# A minibinder against a Mycena glycoside hydrolase family 81 protein

A tyrosine on a β-strand marked the binding site on this target, a glycoside hydrolase family 81 protein from Mycena. A 79-residue minibinder paired its fourth strand with that strand and laid its second helix against the tyrosine's ring. None of these binders was made or assayed; all structures and binding effects were computed.

Target sequence: MRFSATLAVLASVVGFATAADNRLLYQLPSSETPVSFAVAFGNACASYAPALGAGLTFRYFQVQPGNFQGQNTETQAKIFCSFQDAAGVASLFTNEVATSVGATAL

Starting binder: ESARLRREVENVMKAAKEVLANPGMAKNVTFRGKKVKVRAHKHGFALFIPKDSLVFIPAGLTYDQLRDLLQEVFEQMDQ

Backbone model:
Amino acid sequence: MRFSATLAVLASVVGFATAADNRLLYQLPSSETPVSFAVAFGNACASYAPALGAGLTFRYFQVQPGNFQGQNTETQAKIFCSFQDAAGVASLFTNEVATSVGATAL
Amino acid sequence: ESARLRREVENVMKAAKEVLANPGMAKNVTFRGKKVKVRAHKHGFALFIPKDSLVFIPAGLTYDQLRDLLQEVFEQMDQ
Repeated sequence: MRFSATLAVLASVVGFATAADNRLLYQLPSSETPVSFAVAFGNACASYAPALGAGLTFRYFQVQPGNFQGQNTETQAKIFCSFQDAAGVASLFTNEVATSVGATAL
Repeated sequence: ESARLRREVENVMKAAKEVLANPGMAKNVTFRGKKVKVRAHKHGFALFIPKDSLVFIPAGLTYDQLRDLLQEVFEQMDQ
């Protein structure tokens, strides 16, 4: 009941809480600028029918031009599409939505 | 929660209300040392964060919901 069991529980919780960068790197369609892609991706994310049909609520999206080193800002982006359930638990549809608008996973 | 964080979240909320009430308006606020442009979008508002990001947020979030979302966004960007 003492000290050891409590520490193990706290360490486990801390470990899970610190790991998330959920953005994925994508090659933009050659026909799009970063701005035009952000509009297309955002519209597709917010209206993503499988998530809405499952009763999820749109949470937010992000498009950040460039790779994780800040390079290729005209042709690549880090992206994220998030929905949530009634309890506030997040679900991601980034890959599905990005593919639907013609971006290629990197 | 720091007084700066509370003030900056409240400034984003105020800017969001203003741009939603005035289509076509843009407002600039500071959040975690960055200038953030706020504009209305369908059923919510967009944050344009310099050099990097467009983030779309639904209208009608509570203060706590917006605070947590903004902290998540900026923590991801610091990766």

Below, names such as Y60, that tyrosine, denote target residues unless marked as the binder's. Each mutant was built on and compared with the baseline, the best design up to that point.

## The second helix and the paired strand

The first mutant combined L to F at position 69 with E to M at position 72, both in the binder's second helix. The leucine had rested on R59 and Y60, while the glutamate formed a salt bridge with R59 and both packed against and hydrogen-bonded to Y60. Our model estimated that the pair diminished binding. No reliable pose emerged, but methionine could not have supplied the glutamate's charge, a plausible cost.

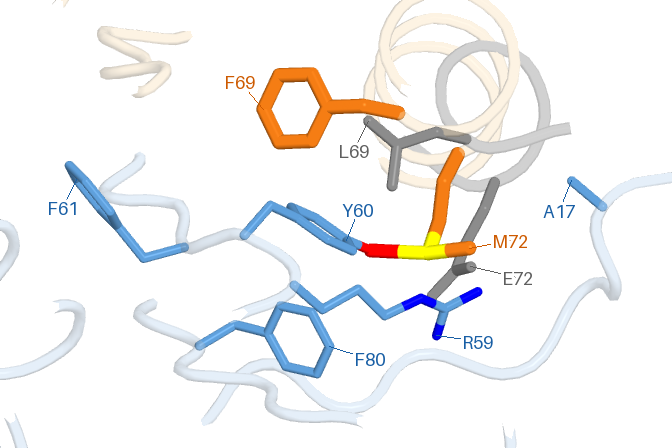
L to F at position 69 and E to M at position 72 near R59 and Y60, with old side chains gray, new ones orange and target residues blue. Here and below, any dashes link polar atoms that lie close in one sampled model; the text goes by what most predictions agree on, which may be fewer bonds.

L to F at position 54 changed a fourth-strand residue that touched A38 and shared a backbone hydrogen bond with V63. Next to the baseline, this mutant was predicted to bind about equally well. Phenylalanine kept both interactions, suggesting room for a ring but little reward for one.

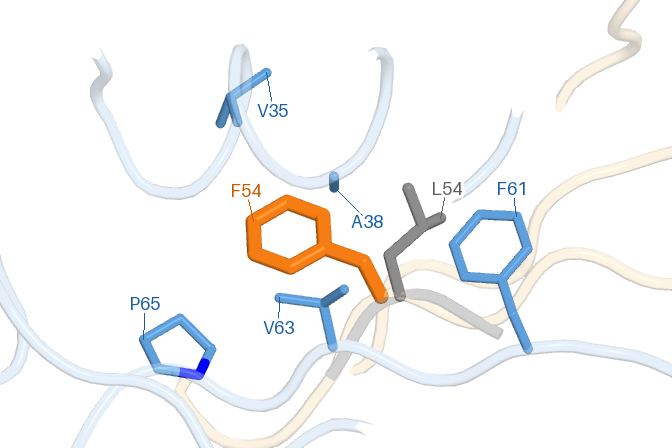
L to F at position 54, near A38 and V63.

V to F at position 55 came with L to F at position 69. The strand valine had lain against Q62, the helix leucine against R59 and Y60. With both installed, the design was expected to be an inferior binder. Its placement was uncertain; the added rings may have crowded the interface.

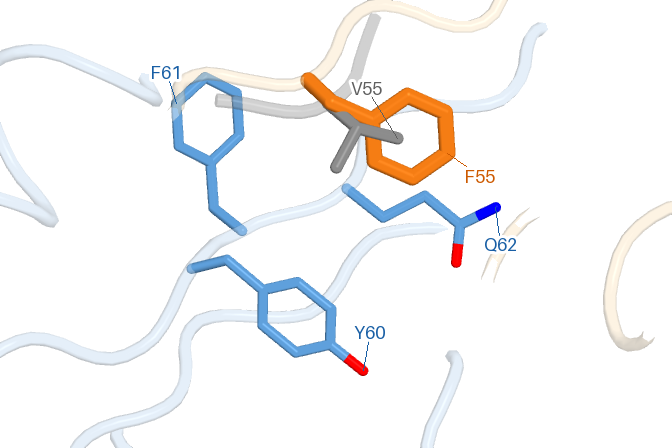
V to F at position 55, near Y60, F61 and Q62.

F to Y at position 56, where the binder met F61 through packing and backbone hydrogen bonding, was also paired with L to F at position 69. The model estimated that binding weakened. It gave no dependable pose, and the new hydroxyl's effect could not be separated from the helix substitution's.

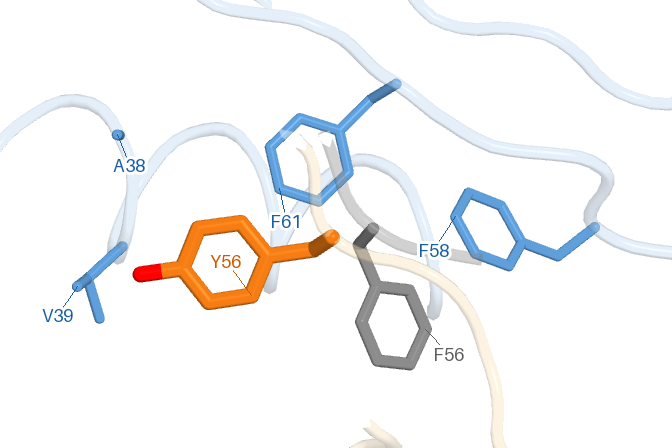
F to Y at position 56, near F58 and F61.

I to L at position 57, in the strand, and E to D at position 75, in the helix, replaced residues with no consistent target contact. Predicted binding was better than the baseline's, and both substitutions were carried forward. The leucine now reached Y60, while the aspartate made no lasting contact. Moving the side-chain branch outward may have improved the fit against the ring, though neither substitution was tried alone.

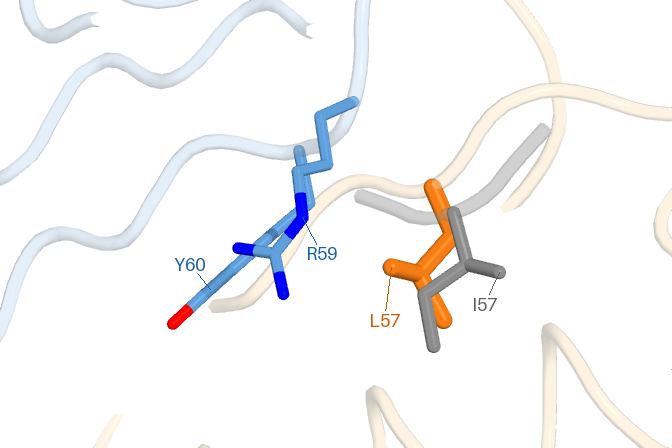
I to L at position 57, near R59 and Y60.

L to K at position 69 and E to N at position 72 again altered the helix residues covering R59 and Y60. With these installed, the binder was expected to be far inferior. The model could not place it confidently. Adding a positive charge near R59 while removing a negative one probably made the surfaces less compatible.

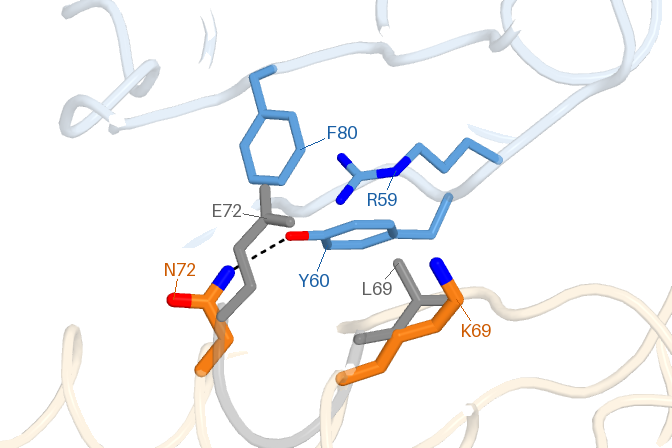
L to K at position 69 and E to N at position 72, near R59 and Y60.

L to Y at position 54 replaced the strand leucine beside A38 and V63. Our model estimated that binding was essentially unchanged, so leucine stayed. Tyrosine kept the backbone bond and spread across P34, V35, A38, V63 and P65; the contacts did not explain why that wider footprint brought no gain.

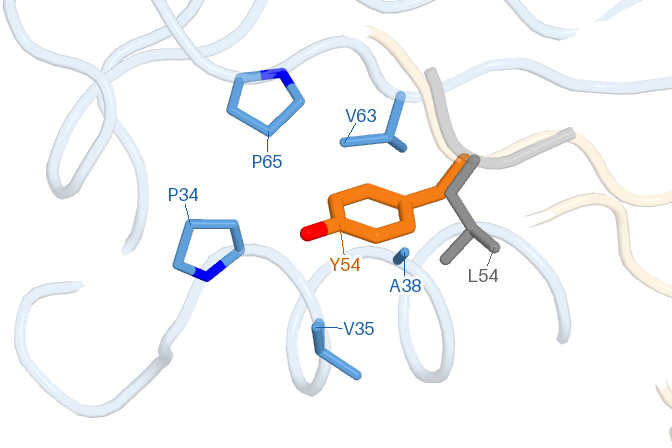
L to Y at position 54, among P34, V35, A38, V63 and P65.

## The helix face and the C-terminus

V to R at position 73 replaced a helix residue that sat against Y60. Next to the baseline, the mutant was predicted to bind worse. No trustworthy pose resulted, and a long, charged side chain probably suited this compact nonpolar contact poorly.

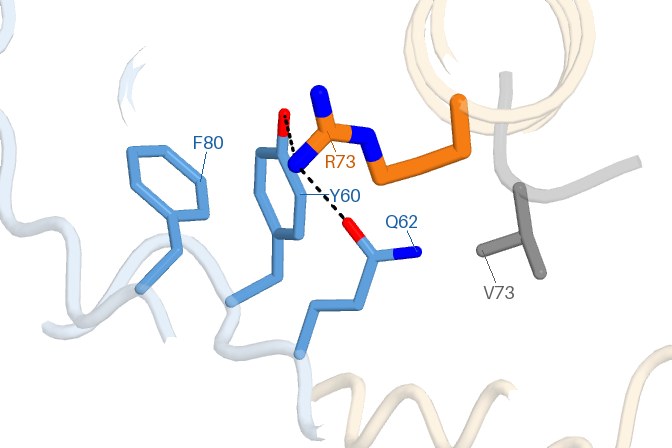
V to R at position 73, near Y60, Q62 and F80.

H to V at position 41, a second-strand residue that only grazed N43, accompanied E to Y at position 72, the partner of R59 and Y60. The resulting binder was expected to be inferior. Its pose was unresolved; losing the salt bridge was a plausible cause, although the valine may have contributed.

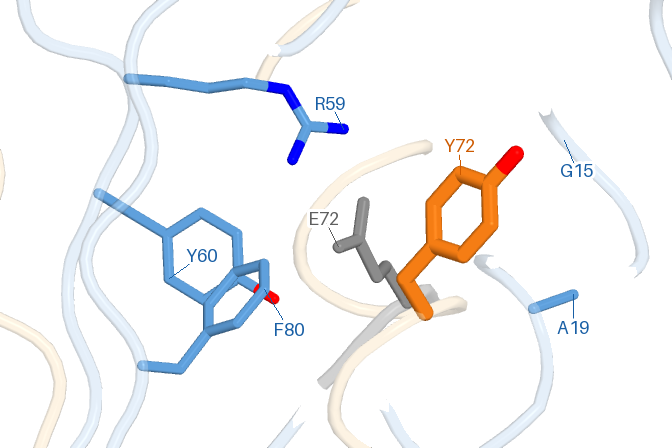
E to Y at position 72, overlaid on the earlier design's pose near R59 and Y60.

Q to H at position 79 changed the binder's last residue, which leaned on D21. The model estimated no real change in binding, and glutamine was retained. Histidine merely brushed A20, D21 and R23, while the binder's S53 shifted its packing from Q62 to Q64. The terminal contact appeared to matter little.

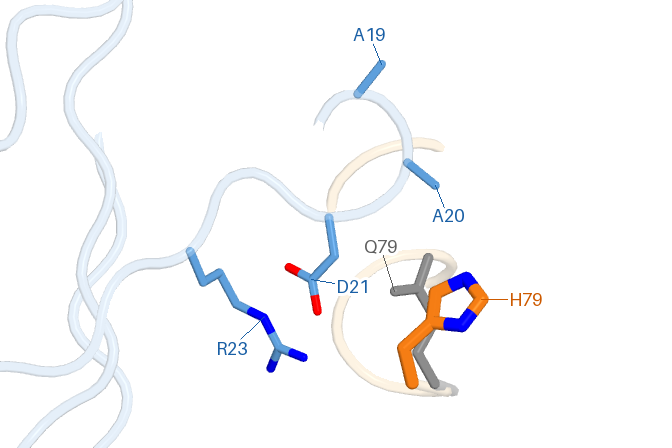
Q to H at position 79, near A20, D21 and R23.

E to K at position 72 reversed the charge of the helix residue bonded to R59 and Y60. This mutant was modelled to bind worse than the baseline. Although no firm pose was found, the lone substitution supported a role for the glutamate, since lysine would tend to repel R59.

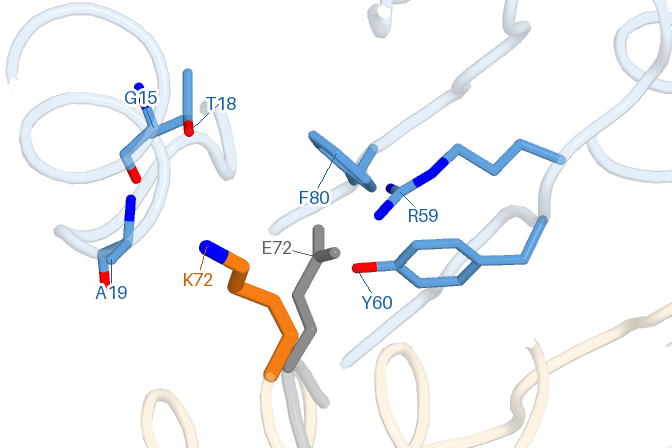
E to K at position 72, overlaid on the earlier design's pose near R59 and Y60.

## The strand ends and nearby loops

S to Q at position 53 and P to Y at position 58 lay at opposite ends of the binder's fourth strand. The serine had touched and hydrogen-bonded to Q62, and the loop proline had rested on F58. With both substitutions installed, a poorer binder was predicted. The complex was too uncertain to show why, though either larger side chain might have disturbed the strand pairing.

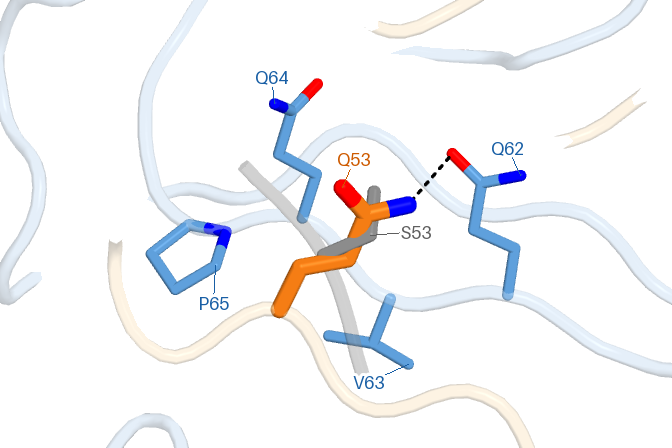
S to Q at position 53, near Q62 and Q64.

D to S at position 52 altered a loop residue linked to Q64 by a backbone hydrogen bond. Our model estimated that binding stayed about the same, and the baseline stood. Serine only skimmed Q64 and P65, suggesting that the original bond was dispensable.

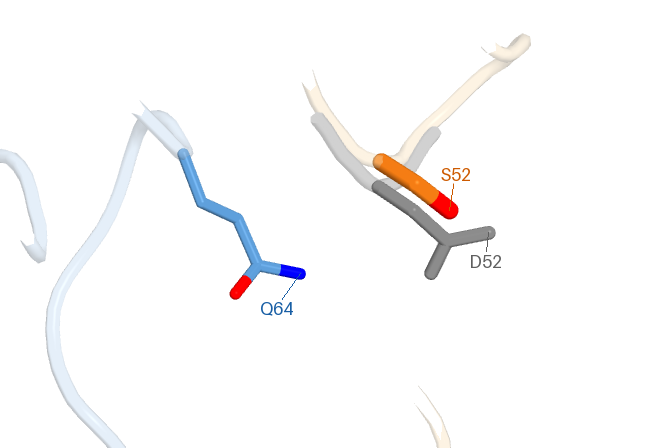
D to S at position 52, near Q64.

H to F at position 43 replaced a binder loop residue that hydrogen-bonded to the target's N43 and lay against both N43 and A46. Against the baseline, the mutant was predicted to bind better, and it became the new baseline. Phenylalanine kept the packing without the hydrogen bond, so this patch of target helix may have preferred a nonpolar ring. Elsewhere, the binder's S53 gained contact with Q64 and lost its hydrogen bond to Q62.

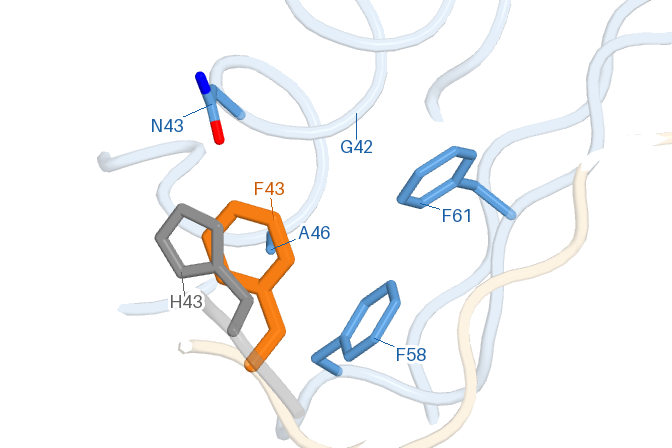
H to F at position 43, near the target's G42, N43 and A46.

## The contacts along the target strand

E to V at position 72 and V to S at position 73 changed neighbouring helix residues on Y60, the glutamate also bridging to R59. With these installed, a far inferior binder was expected. No convincing pose remained, perhaps because charge pairing and nonpolar cover for the tyrosine were removed together.

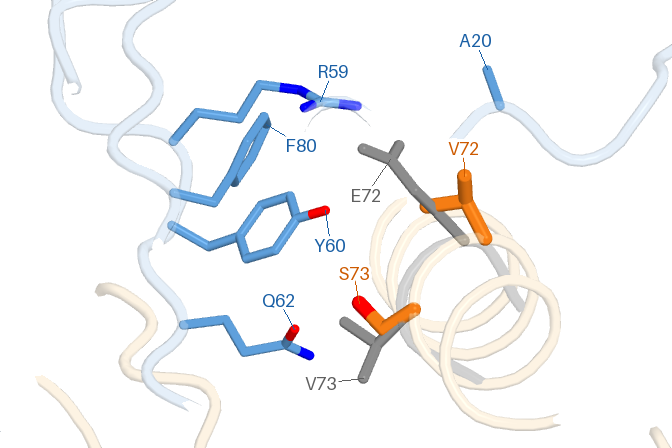
E to V at position 72 and V to S at position 73, overlaid on the earlier design's pose near R59 and Y60.

L to F at position 69, against R59 and Y60, was then made alone. The model estimated that it diminished binding. The ring still touched both residues, but the binder's V55 lost a contact with Y60 that the baseline had by then acquired. The extra bulk probably unsettled nearby packing, and may also have burdened the earlier mutants that carried it.

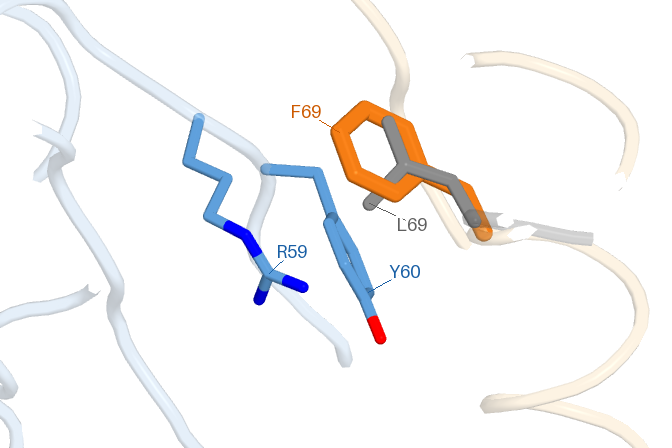
L to F at position 69, near R59 and Y60.

V to L at position 73 lengthened another helix side chain lying on Y60. Next to the baseline, predicted binding was worse. Leucine met Q62 instead, and the binder's Q76 lost its hydrogen bond to Y60. Together with the arginine result, this suggested little tolerance for anything longer than valine.

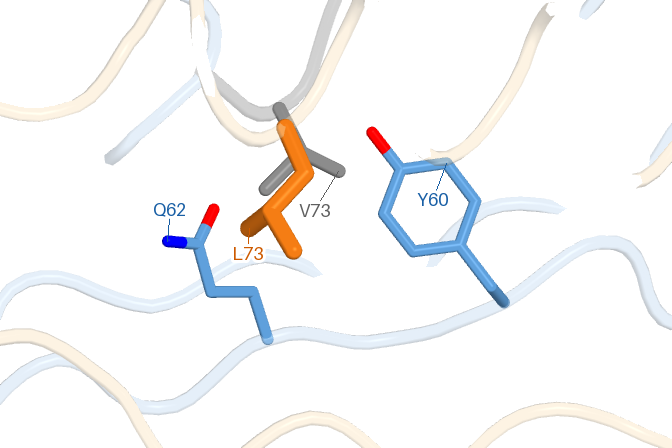
V to L at position 73, near Y60 and Q62.

V to L at position 55 enlarged the strand residue touching Y60 and Q62. With leucine installed, the binder was expected to be inferior. Only the Q62 contact survived there. The binder's S53 regained its bond to Q62, but its F56 lost backbone bonding with F61 and its Q79 left D21. Compact, strand-favoring valine had probably supported the pairing better.

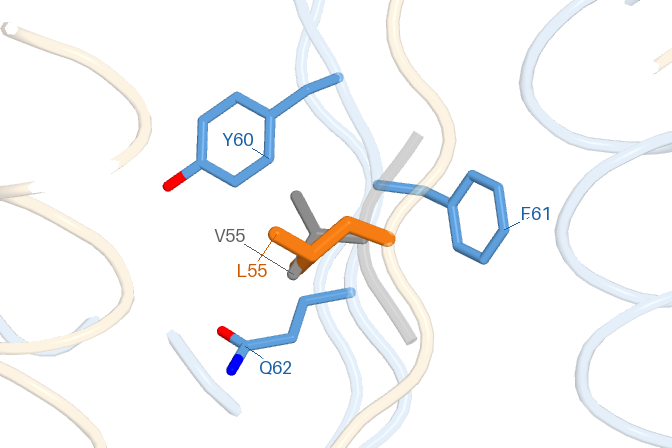
V to L at position 55, near Y60, F61 and Q62.

F to V at position 56 shrank the strand residue that packed against F61 and bonded to its backbone. Our model estimated that this boosted binding greatly, and the substitution was kept. Valine preserved the backbone bond and touched F58 as well as F61. The binder's H41 now reached F61 and its K51 formed a backbone hydrogen bond to Q64, although its V55 left Y60. Removing the ring may have let the surfaces settle closer together.

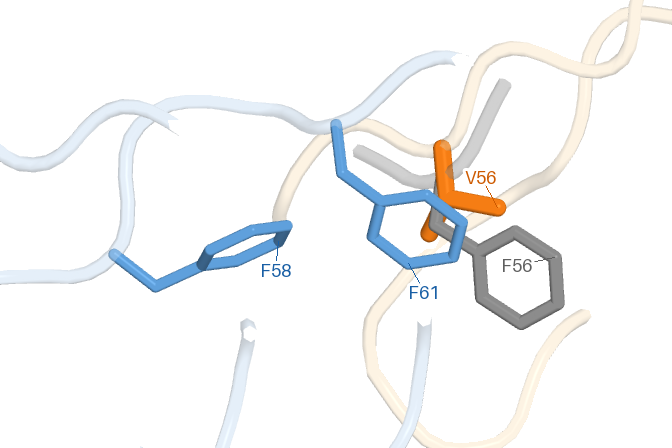
F to V at position 56, near F58 and F61.

## The whole interface

The best design carried H to F at position 43, F to V at position 56, I to L at position 57 and E to D at position 75. It was predicted to bind far better than the start, with a confidently modelled interface.

Final binder: ESARLRREVENVMKAAKEVLANPGMAKNVTFRGKKVKVRAHKFGFALFIPKDSLVVLPAGLTYDQLRDLLQEVFDQMDQ

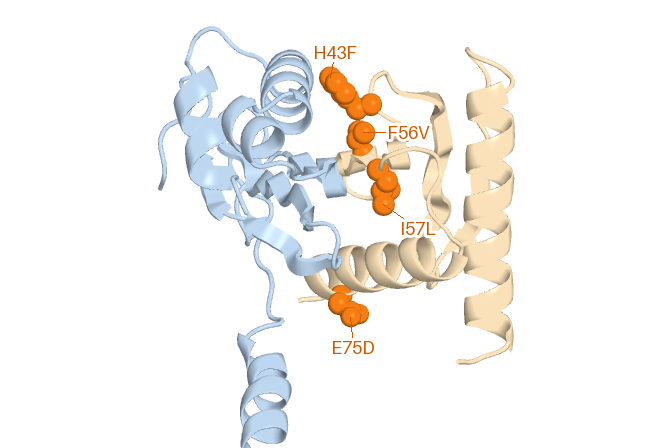
The final complex, with the target pale blue, the binder pale orange and side chains that differ from the start as orange spheres.

The predictions favored a binder strand paired with the target backbone at F61 and V63, through positions 56 and 54, with compact valines at positions 55 and 56. Phenylalanine at position 43 suited the target helix at N43 and A46. Leucine at position 57 and aspartate at position 75 were assessed only as a pair, and neither held a steady contact in the final complex. The substitutions tried at positions 52, 54 and 79 made little predicted difference.

Around R59 and Y60, the predictions favored leucine at position 69, a salt-bridging glutamate at position 72 and valine at position 73, with the unvaried glutamine at position 76 hydrogen-bonding to the tyrosine. They argued against removing that glutamate, placing positive charge on this helix face, or adding bulk at positions 55, 69 and 73.